Editing a minibinder against tRNA pseudouridine synthase B

The starting design is a 71-residue minibinder whose two helices and connecting loop lie against tRNA pseudouridine synthase B from Bacteroides thetaiotaomicron.

Starting design: SLREIIARLRRNIRRDQARIAELREDFAGGDWTEFERRDYRADMERYQRQLRIDQAQLAIAIAELEEELAQ

Target: MNFKKGEVLFFNKPLGWTSFKVVGHVRYHICRRIGVKKLKVGHAGTLDPLATGVMILCTGKATKRIEEFQYHTKEYVATLRLGATTPSYDLEHEIDATYPTGHITRELVEETLTHFLGAIEQVPPAFSACMVDGKRAYELARKGEEVELKAKQLVIDEIELLECRLDDPEPTIRIRVVCSKGTYIRALARDIGEALQSGAHLTELIRTRVGDVRLEDCLDPEHFKEWIDRQEIENDEDNN

The predicted pose of the binder on its target:
């Protein structure tokens, strides 16, 4: 392996780690292994701290290819809690509203999911609070407190119901989603909950694929030191 | 109740502050690509905006509780 000439590595991001923590941890252990003070290491697509799954890292000269990997199709497995929302539409925040779920059947869920196939418009989740009222959005922008983000056109190639637990006191569904770059699964959860005439937020999010890279191809960052210690480092003059 | 709402908002504010601090720490001192710098700025703006919203909601909830107690 030659990390200065460039390597492309696949990691399974641990729950609770920022994407920057993964990169910093990996860079640290590479630098110690090859005896250098600095090495450029970057990732090809962020994951929220409460998400897990595939992260592609590039080292050295391979960091010039990062943008190339960002355009790959992504696959996610998401668990949605129905009947409740949080401000962030994930577990970064506590539930702040509850909604009826007694009308929700498996058939309704399956039908509703079909409405998200293909080209859709999605408002990013960080700034969704004021979409519905044009005068309200103008008033908030004038006050300088909030800026409403415009909906972005995204493509959902596949959406599949994997599991449906509607008779639980805390109903959930698990879905598989194949989508373009820039898709926010937190916002998809919000929009599915709304389409079900209820509410929803993420309780689990796994990026299971980026392009052809799957979880089974990924290293565990928490055991990366042991893995890199076993790798054969090319003995060349570029390792200075 | 308003007391429960206030307690929840305070917990969410602590979570927002902790995430902001963690992002700063994890980003500090790194030699980052322009994509990573852009992602960092976007993430930081997202959490800082959420913190401002939570703090504004907390101020409203406290004012409402003070009105109730004054009756």
């Amino acid at each position: 392996m030659n990390f200065k000439k460039g390597e492309v590595l696949f990691f399974n991001k641990p729950l609770g780690w920022t994407s920057f923590k993964v990169v910093g941890h990996v860079r640290y252990h590479i630098c110690r292994r090859i005896g250098v003070k600095k090495l450029k290491v970057g990732h090809a697509g962020t994951l929220d701290p409460l998400a897990t799954g595939v992260m592609i890292l590039c080292t050295g000269k391979a960091t010039k290819r990062i943008e190339e990997f960002q355009y790959h199709t992504k696959e996610y497995v998401a668990t949605l809690r129905l009947g409740a929302t949080t401000p962030s539409y994930d577990l970064e925040h506590e539930i702040d509203a509850t909604y009826p779920t007694g009308h929700i059947t498996r058939e309704l869920v399956e039908e509703t999911l079909t409405h998200f196939l293909g080209a859709i418009e999605q408002v990013p989740p960080a700034f969704s609070a004021c979409m519905v009222d044009g005068k309200r959005a103008y008033e908030l922008a004038r006050k300088g407190e909030e800026v409403e983000l415009k909906a972005k056109q995204l493509v959902i190639d596949e959406i599949e119901l994997l599991e449906c637990r509607l008779d639980d006191p805390e109903p959930t569904i698990r879905i598989r989603v194949v989508c373009s770059k820039g898709t926010y699964i937190r916002a998809l959860a919000r929009d599915i909950g709304e389409a079900l005439q209820s509410g929803a937020h993420l309780t689990e999010l796994i990026r299971t694929r980026v392009g052809d890279v799957r979880l089974e191809d990924c290293l565990d960052p928490e055991h990366f030191k042991e893995w890199i210690d076993r790798q054969e480092i090319e003995n060349d003059e570029d390792n200075n | 109740s308003l007391r429960e709402i206030i307690a929840r908002l305070r917990r969410n504010i602590r979570r927002d502050q902790a995430r902001i601090a963690e992002l700063r720490e994890d980003f500090a001192g790194g030699d980052w690509t322009e994509f990573e710098r852009r992602d960092y700025r976007a993430d930081m703006e997202r959490y800082q905006r959420q913190l401002r919203i939570d703090q504004a909601q907390l101020a409203i909830a406290i004012a409402e509780l003070e009105e109730e107690l004054a009756q």

Binder helix 1 runs along the target's E92–D96 loop and on toward target T18 and F20. The binder's loop meets target F20 and V23, and helix 2 returns past target H43, D48 and H93. All structures and binding outcomes here are computed, not measured. Each variant edits the parent, the best binder so far, and is compared with it.

1. What does D54→Y do in helix 2? Prediction: The variant is probably inferior by the score. Aspartate only grazes target H93, whereas tyrosine rests against target P87, H93 and C130. Binder R46 loses its salt bridge to target D48, which may outweigh the added packing.

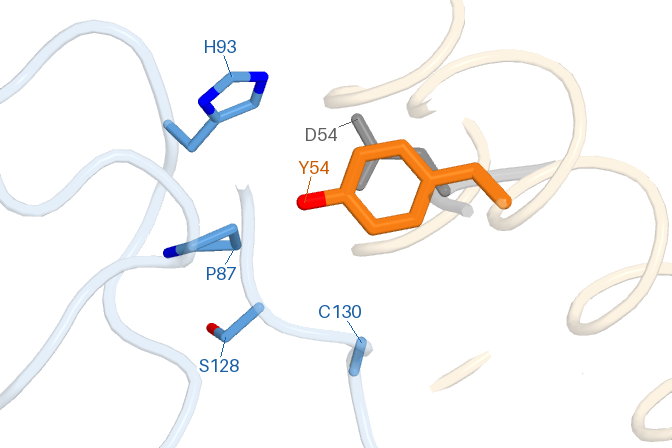
D54→Y beside target P87, H93 and C130, with the old side chain gray, the new one orange and target residues blue. Throughout, dashed lines are the polar contacts of just the one model drawn; some don't hold up in repeat predictions, and the text doesn't count them.

2. How does R19→N + W32→Y + F35→R, spanning both helices and the loop, fare? Prediction: Predicted affinity falls sharply. In the parent, R19 pairs with target E92, W32 covers target F20 and V23, and F35 meets target I66, E67 and Q70. The variant cannot be placed reliably, and no single edit can be blamed.

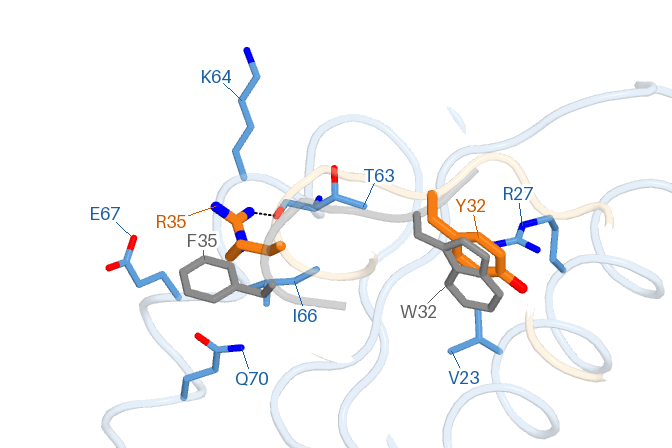
W32→Y + F35→R with target V23, I66, E67 and Q70.

3. What follows from R49→Y in helix 2? Prediction: The modelled interaction is about as strong as before. Arginine makes little contact, while tyrosine lies against target F127, S128 and V147 and hydrogen-bonds to target Y138 and R142. Packing lost by binder D16 and F35 may offset these gains.

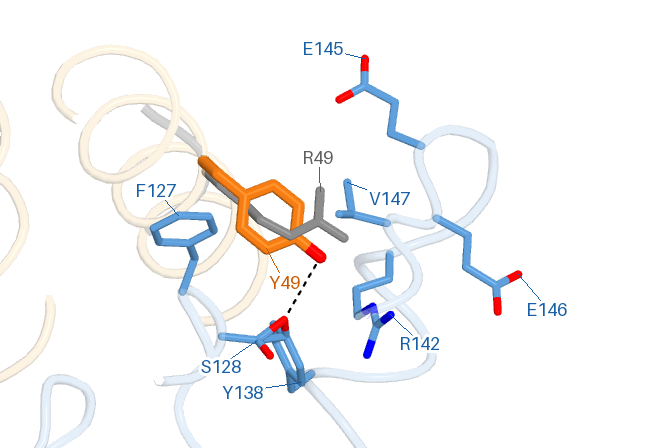
R49→Y among target F127, Y138 and R142.

4. Does R46→W in helix 2 matter? Prediction: Predicted affinity hardly moves. The edit removes both a salt bridge to target D48 and a positive charge near target R186, and the ring meets target S88 and A126. The trade appears even.

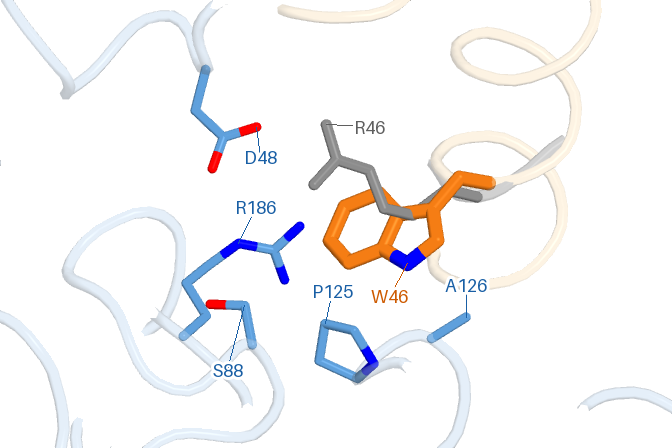
R46→W near target D48, S88, A126 and R186.

5. What comes of R19→W + F27→L + G30→Y in helix 1 and the loop? Prediction: The variant is expected to be a far weaker binder. No dependable pose emerges. Losing the salt bridge to target E92, removing a ring from target F20 or replacing a flexible glycine near target R27 could each contribute.

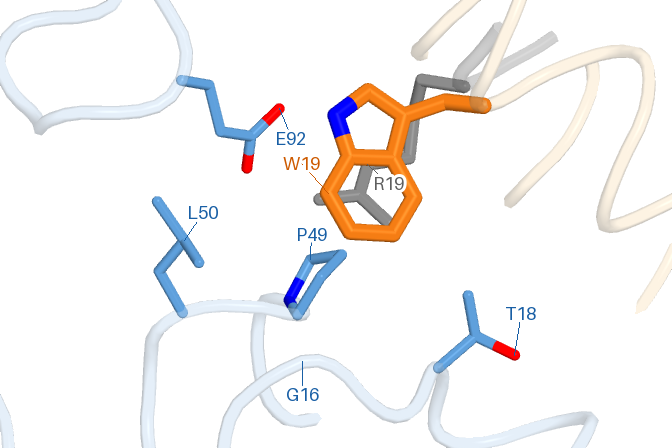
R19→W near target T18, P49 and E92.

6. How does E36→M in helix 2 compare? Prediction: Predicted affinity rises, and this variant becomes the parent. Glutamate touches target G42 and H43 and hydrogen-bonds to the latter's backbone. Methionine gives up that bond but keeps the packing and adds target F20 and V23. This partly nonpolar site plausibly prefers an uncharged side chain.

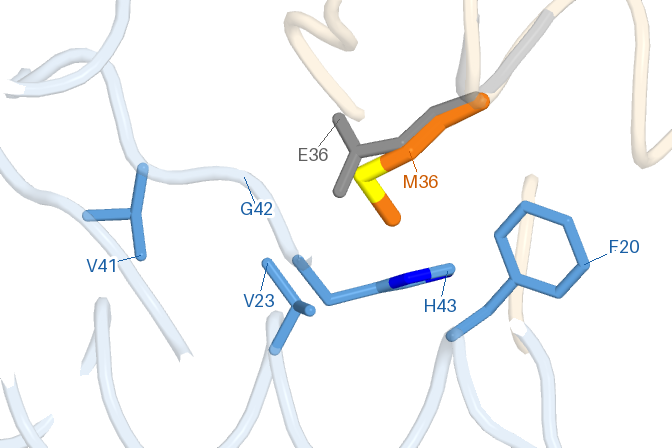
E36→M among target F20, V23, G42 and H43.

7. What happens with I53→K in helix 2? Prediction: The variant is level with the parent by the score. Isoleucine contacts target Y138, and lysine contacts target F127 instead. Its long hydrocarbon stem may serve similarly against an aromatic ring.

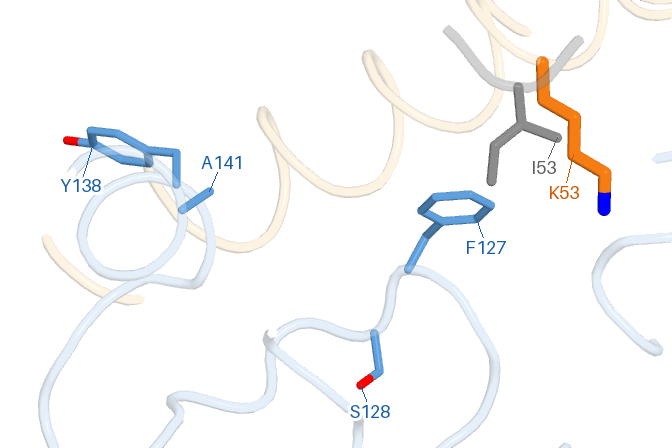
I53→K near target F127 and Y138.

8. What is the effect of N12→T in helix 1? Prediction: The modelled interaction gets slightly weaker. Both side chains touch target H93, but threonine loses the hydrogen bond to the backbone of target E94, perhaps because its polar group has less reach.

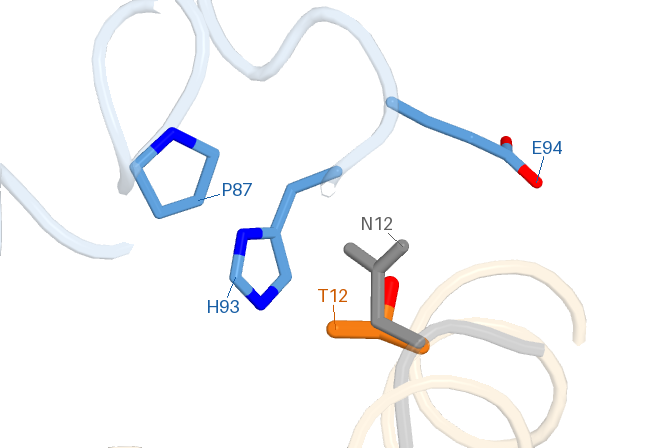
N12→T beside target H93 and E94.

9. How does D31→E in the loop fare? Prediction: Predicted affinity is essentially unchanged. This position hydrogen-bonds to target R27 through its backbone in both designs, so a longer side chain of the same charge presumably matters little.

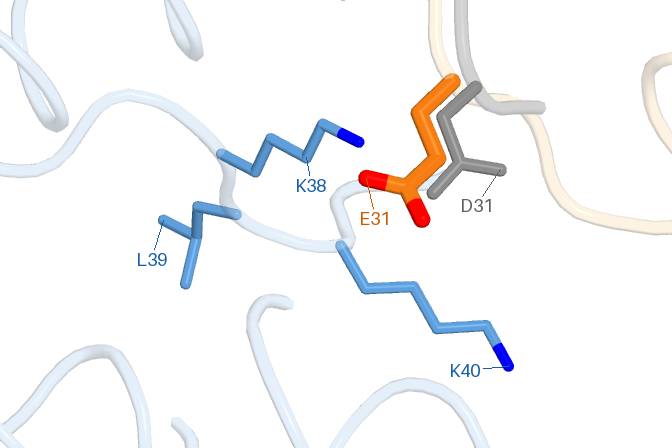
D31→E near target K38, L39 and K40.

10. What does T33→K + F35→S + Y40→H do in the loop and helix 2? Prediction: The variant is far inferior by the score. The parent's F35 lies against target H43, G45 and Q70, and its Y40 against target F20, while its T33 makes scant contact. The variant's placement is uncertain. Lost aromatic packing is a possible cause, though the edits cannot be separated.

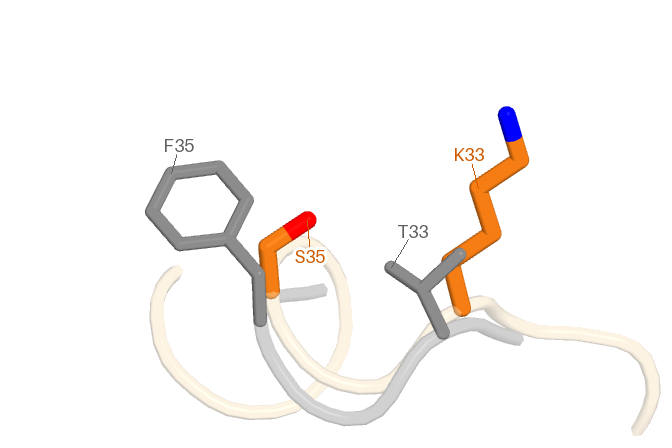
T33→K + F35→S, with the parent overlaid on the variant's pose and no target residue drawn.

11. What about T33→E in the loop? Prediction: Binding is expected to stay much the same. Threonine only brushes target V41, G42 and I66, whereas glutamate forms a salt bridge with target K40. The binder also shifts and loses packing at its D16 and L23, possibly cancelling the benefit.

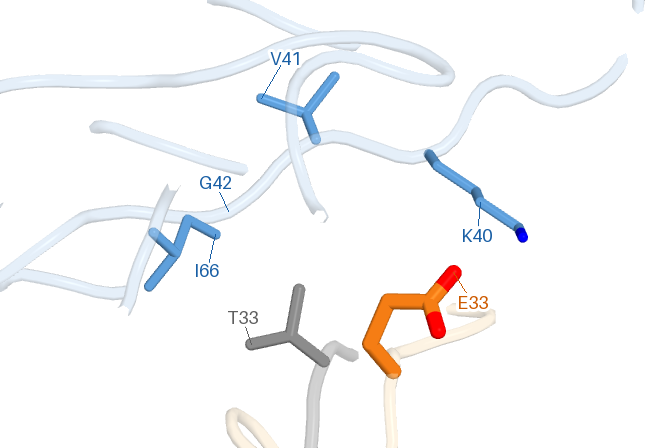
T33→E near target K40, V41 and I66.

12. Where does W32→Q in the loop leave the design? Prediction: The modelled interaction holds roughly steady. Packing against target F20 and V23 gives way to a hydrogen bond with target R27. A polar contact can apparently stand in for this ring.

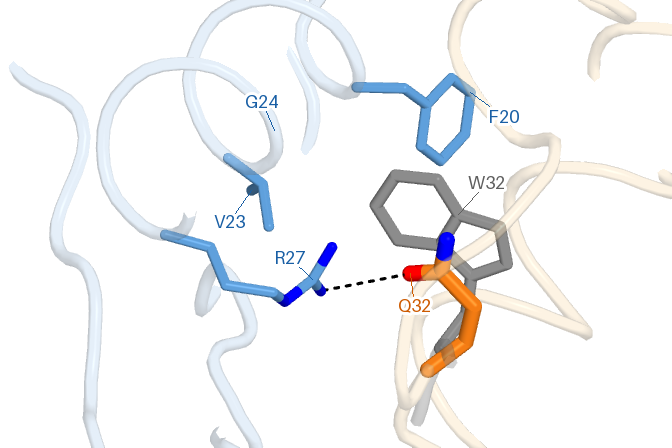
W32→Q with target F20, V23 and R27.

13. What follows from Q50→Y in helix 2? Prediction: The variant is expected to be a stronger binder, and the edit joins E36→M in the parent. Glutamine hardly reaches the target, while tyrosine settles against target S88, H93 and F127. Binder R46 also gains a salt bridge to target D90, and binder D54 a hydrogen bond to target H93. A more hydrophobic side chain may suit this spot.

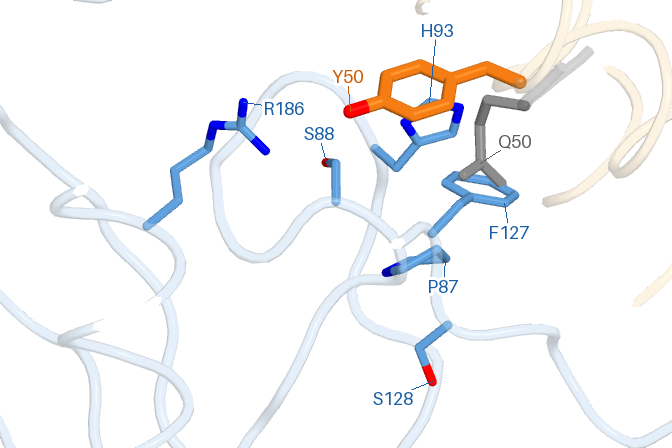
Q50→Y among target S88, H93 and F127.

14. How does M36→Q in helix 2 compare? Prediction: The two are about equal by the score. Glutamine keeps contact with target F20, G42 and H43, loses target V23 and restores the hydrogen bond to the H43 backbone. Since it resembles a neutral glutamate, the earlier gain here probably owes more to removing charge than to methionine itself.

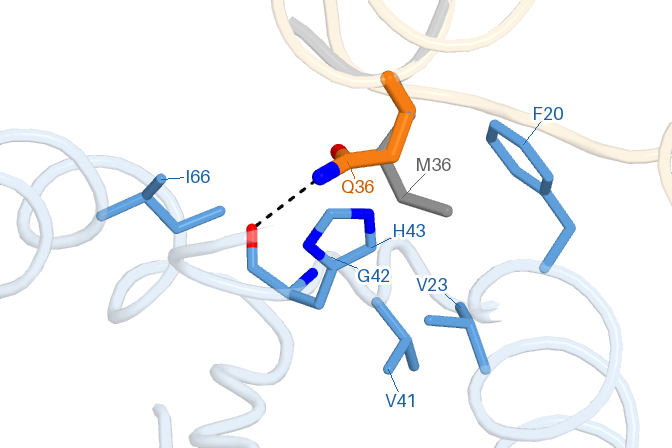
M36→Q among target F20, G42 and H43.

15. What happens with F35→Q + E45→R + Y50→Q in helix 2? Prediction: Predicted affinity falls. Position 35 goes from resting on target H43, G45 and Q70 to skimming Q70 alone. Position 50 retains only target H93, and position 45 has no lasting contact either way. Replacing two rings with polar amides is a likely cause, but each edit's share is unknown.

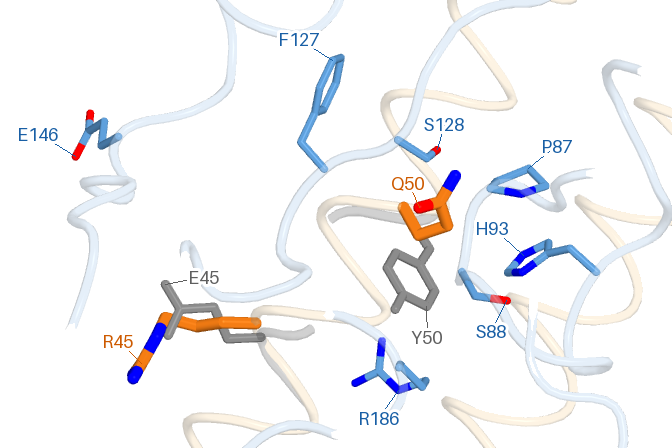
E45→R + Y50→Q with target S88, H93, F127 and E146.

16. Does E64→L, late in helix 2, matter? Prediction: The modelled strength stays about the same. Both side chains lean on target V132, so the more hydrophobic leucine seems to find nothing extra at this edge.

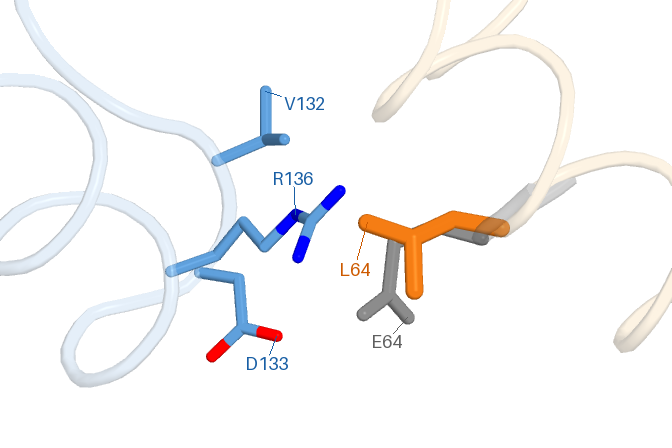
E64→L near target V132, D133 and R136.

17. What is the effect of Y50→M in helix 2? Prediction: Predicted affinity changes little. Methionine keeps contact with target H93 but not S88 or F127, while binder R8 and L9 pick up target M131. Hydrophobic contact at position 50 may be enough without a ring.

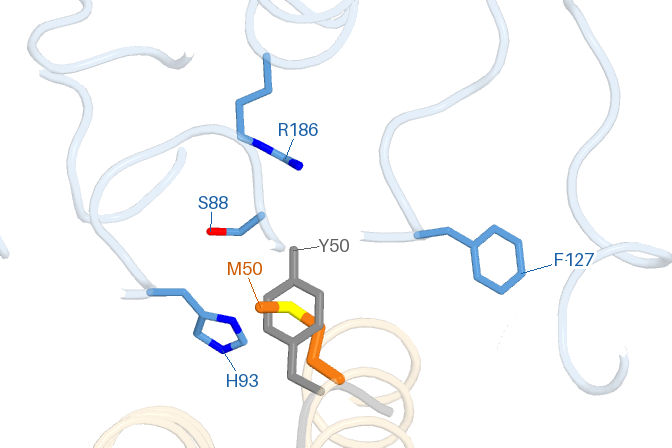
Y50→M beside target S88, H93 and F127.

18. What comes of I5→T + N12→D + E22→Q in helix 1? Prediction: The variant is superior by the score and becomes the parent. Threonine largely lets go of target V132. Aspartate keeps the contact with target H93 and the bond to the backbone of target E94, and now also presses against E94 despite their like charges. Glutamine stays on target T18 and adds a hydrogen bond to the backbone of target G16. That bond may help, but no edit is tested alone.

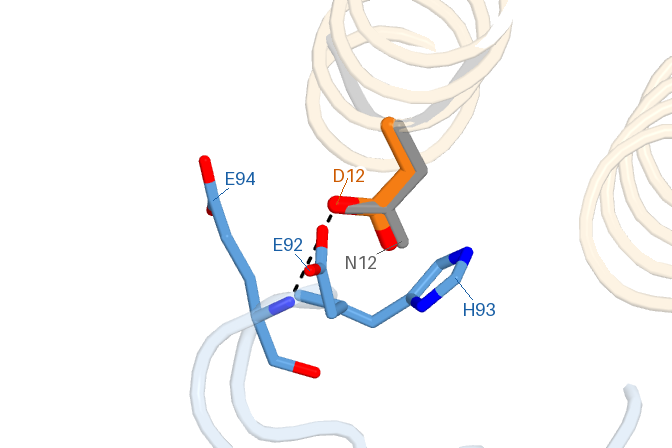
N12→D beside target E92, H93 and E94.

The best design carries I5→T + N12→D + E22→Q + E36→M + Q50→Y. Its interface is modelled with confidence, and it is expected to be a far stronger binder than the start.

Final design: SLRETIARLRRDIRRDQARIAQLREDFAGGDWTEFMRRDYRADMERYQRYLRIDQAQLAIAIAELEEELAQ

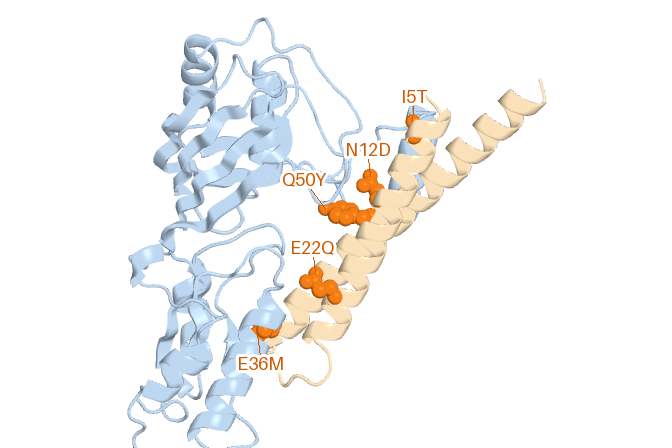
The final complex, with the target pale blue, the binder pale orange and side chains that differ from the start as orange spheres.

The predictions favor an uncharged residue, methionine or glutamine, at binder position 36 against target F20, G42 and H43. At position 50 they favor tyrosine or methionine against target H93. Along helix 1, they favor asparagine or aspartate at position 12 to reach the backbone of target E94. The best design also keeps arginines at 11, 15 and 19 facing target E94 and E92, rings at 27 and 40 on target F20, and a ring at 35 on target H43 and Q70.

The predictions disfavor glutamate at binder position 36, glutamine at 50, threonine at 12 (slightly) and tyrosine at 54 (probably). Binder R19, F27, F35 and Y40 are safest retained, although they are replaced only in combined edits. Positions 31, 32, 33, 46, 49, 53 and 64 tolerate the single edits tried, and new contacts there do not by themselves raise predicted affinity.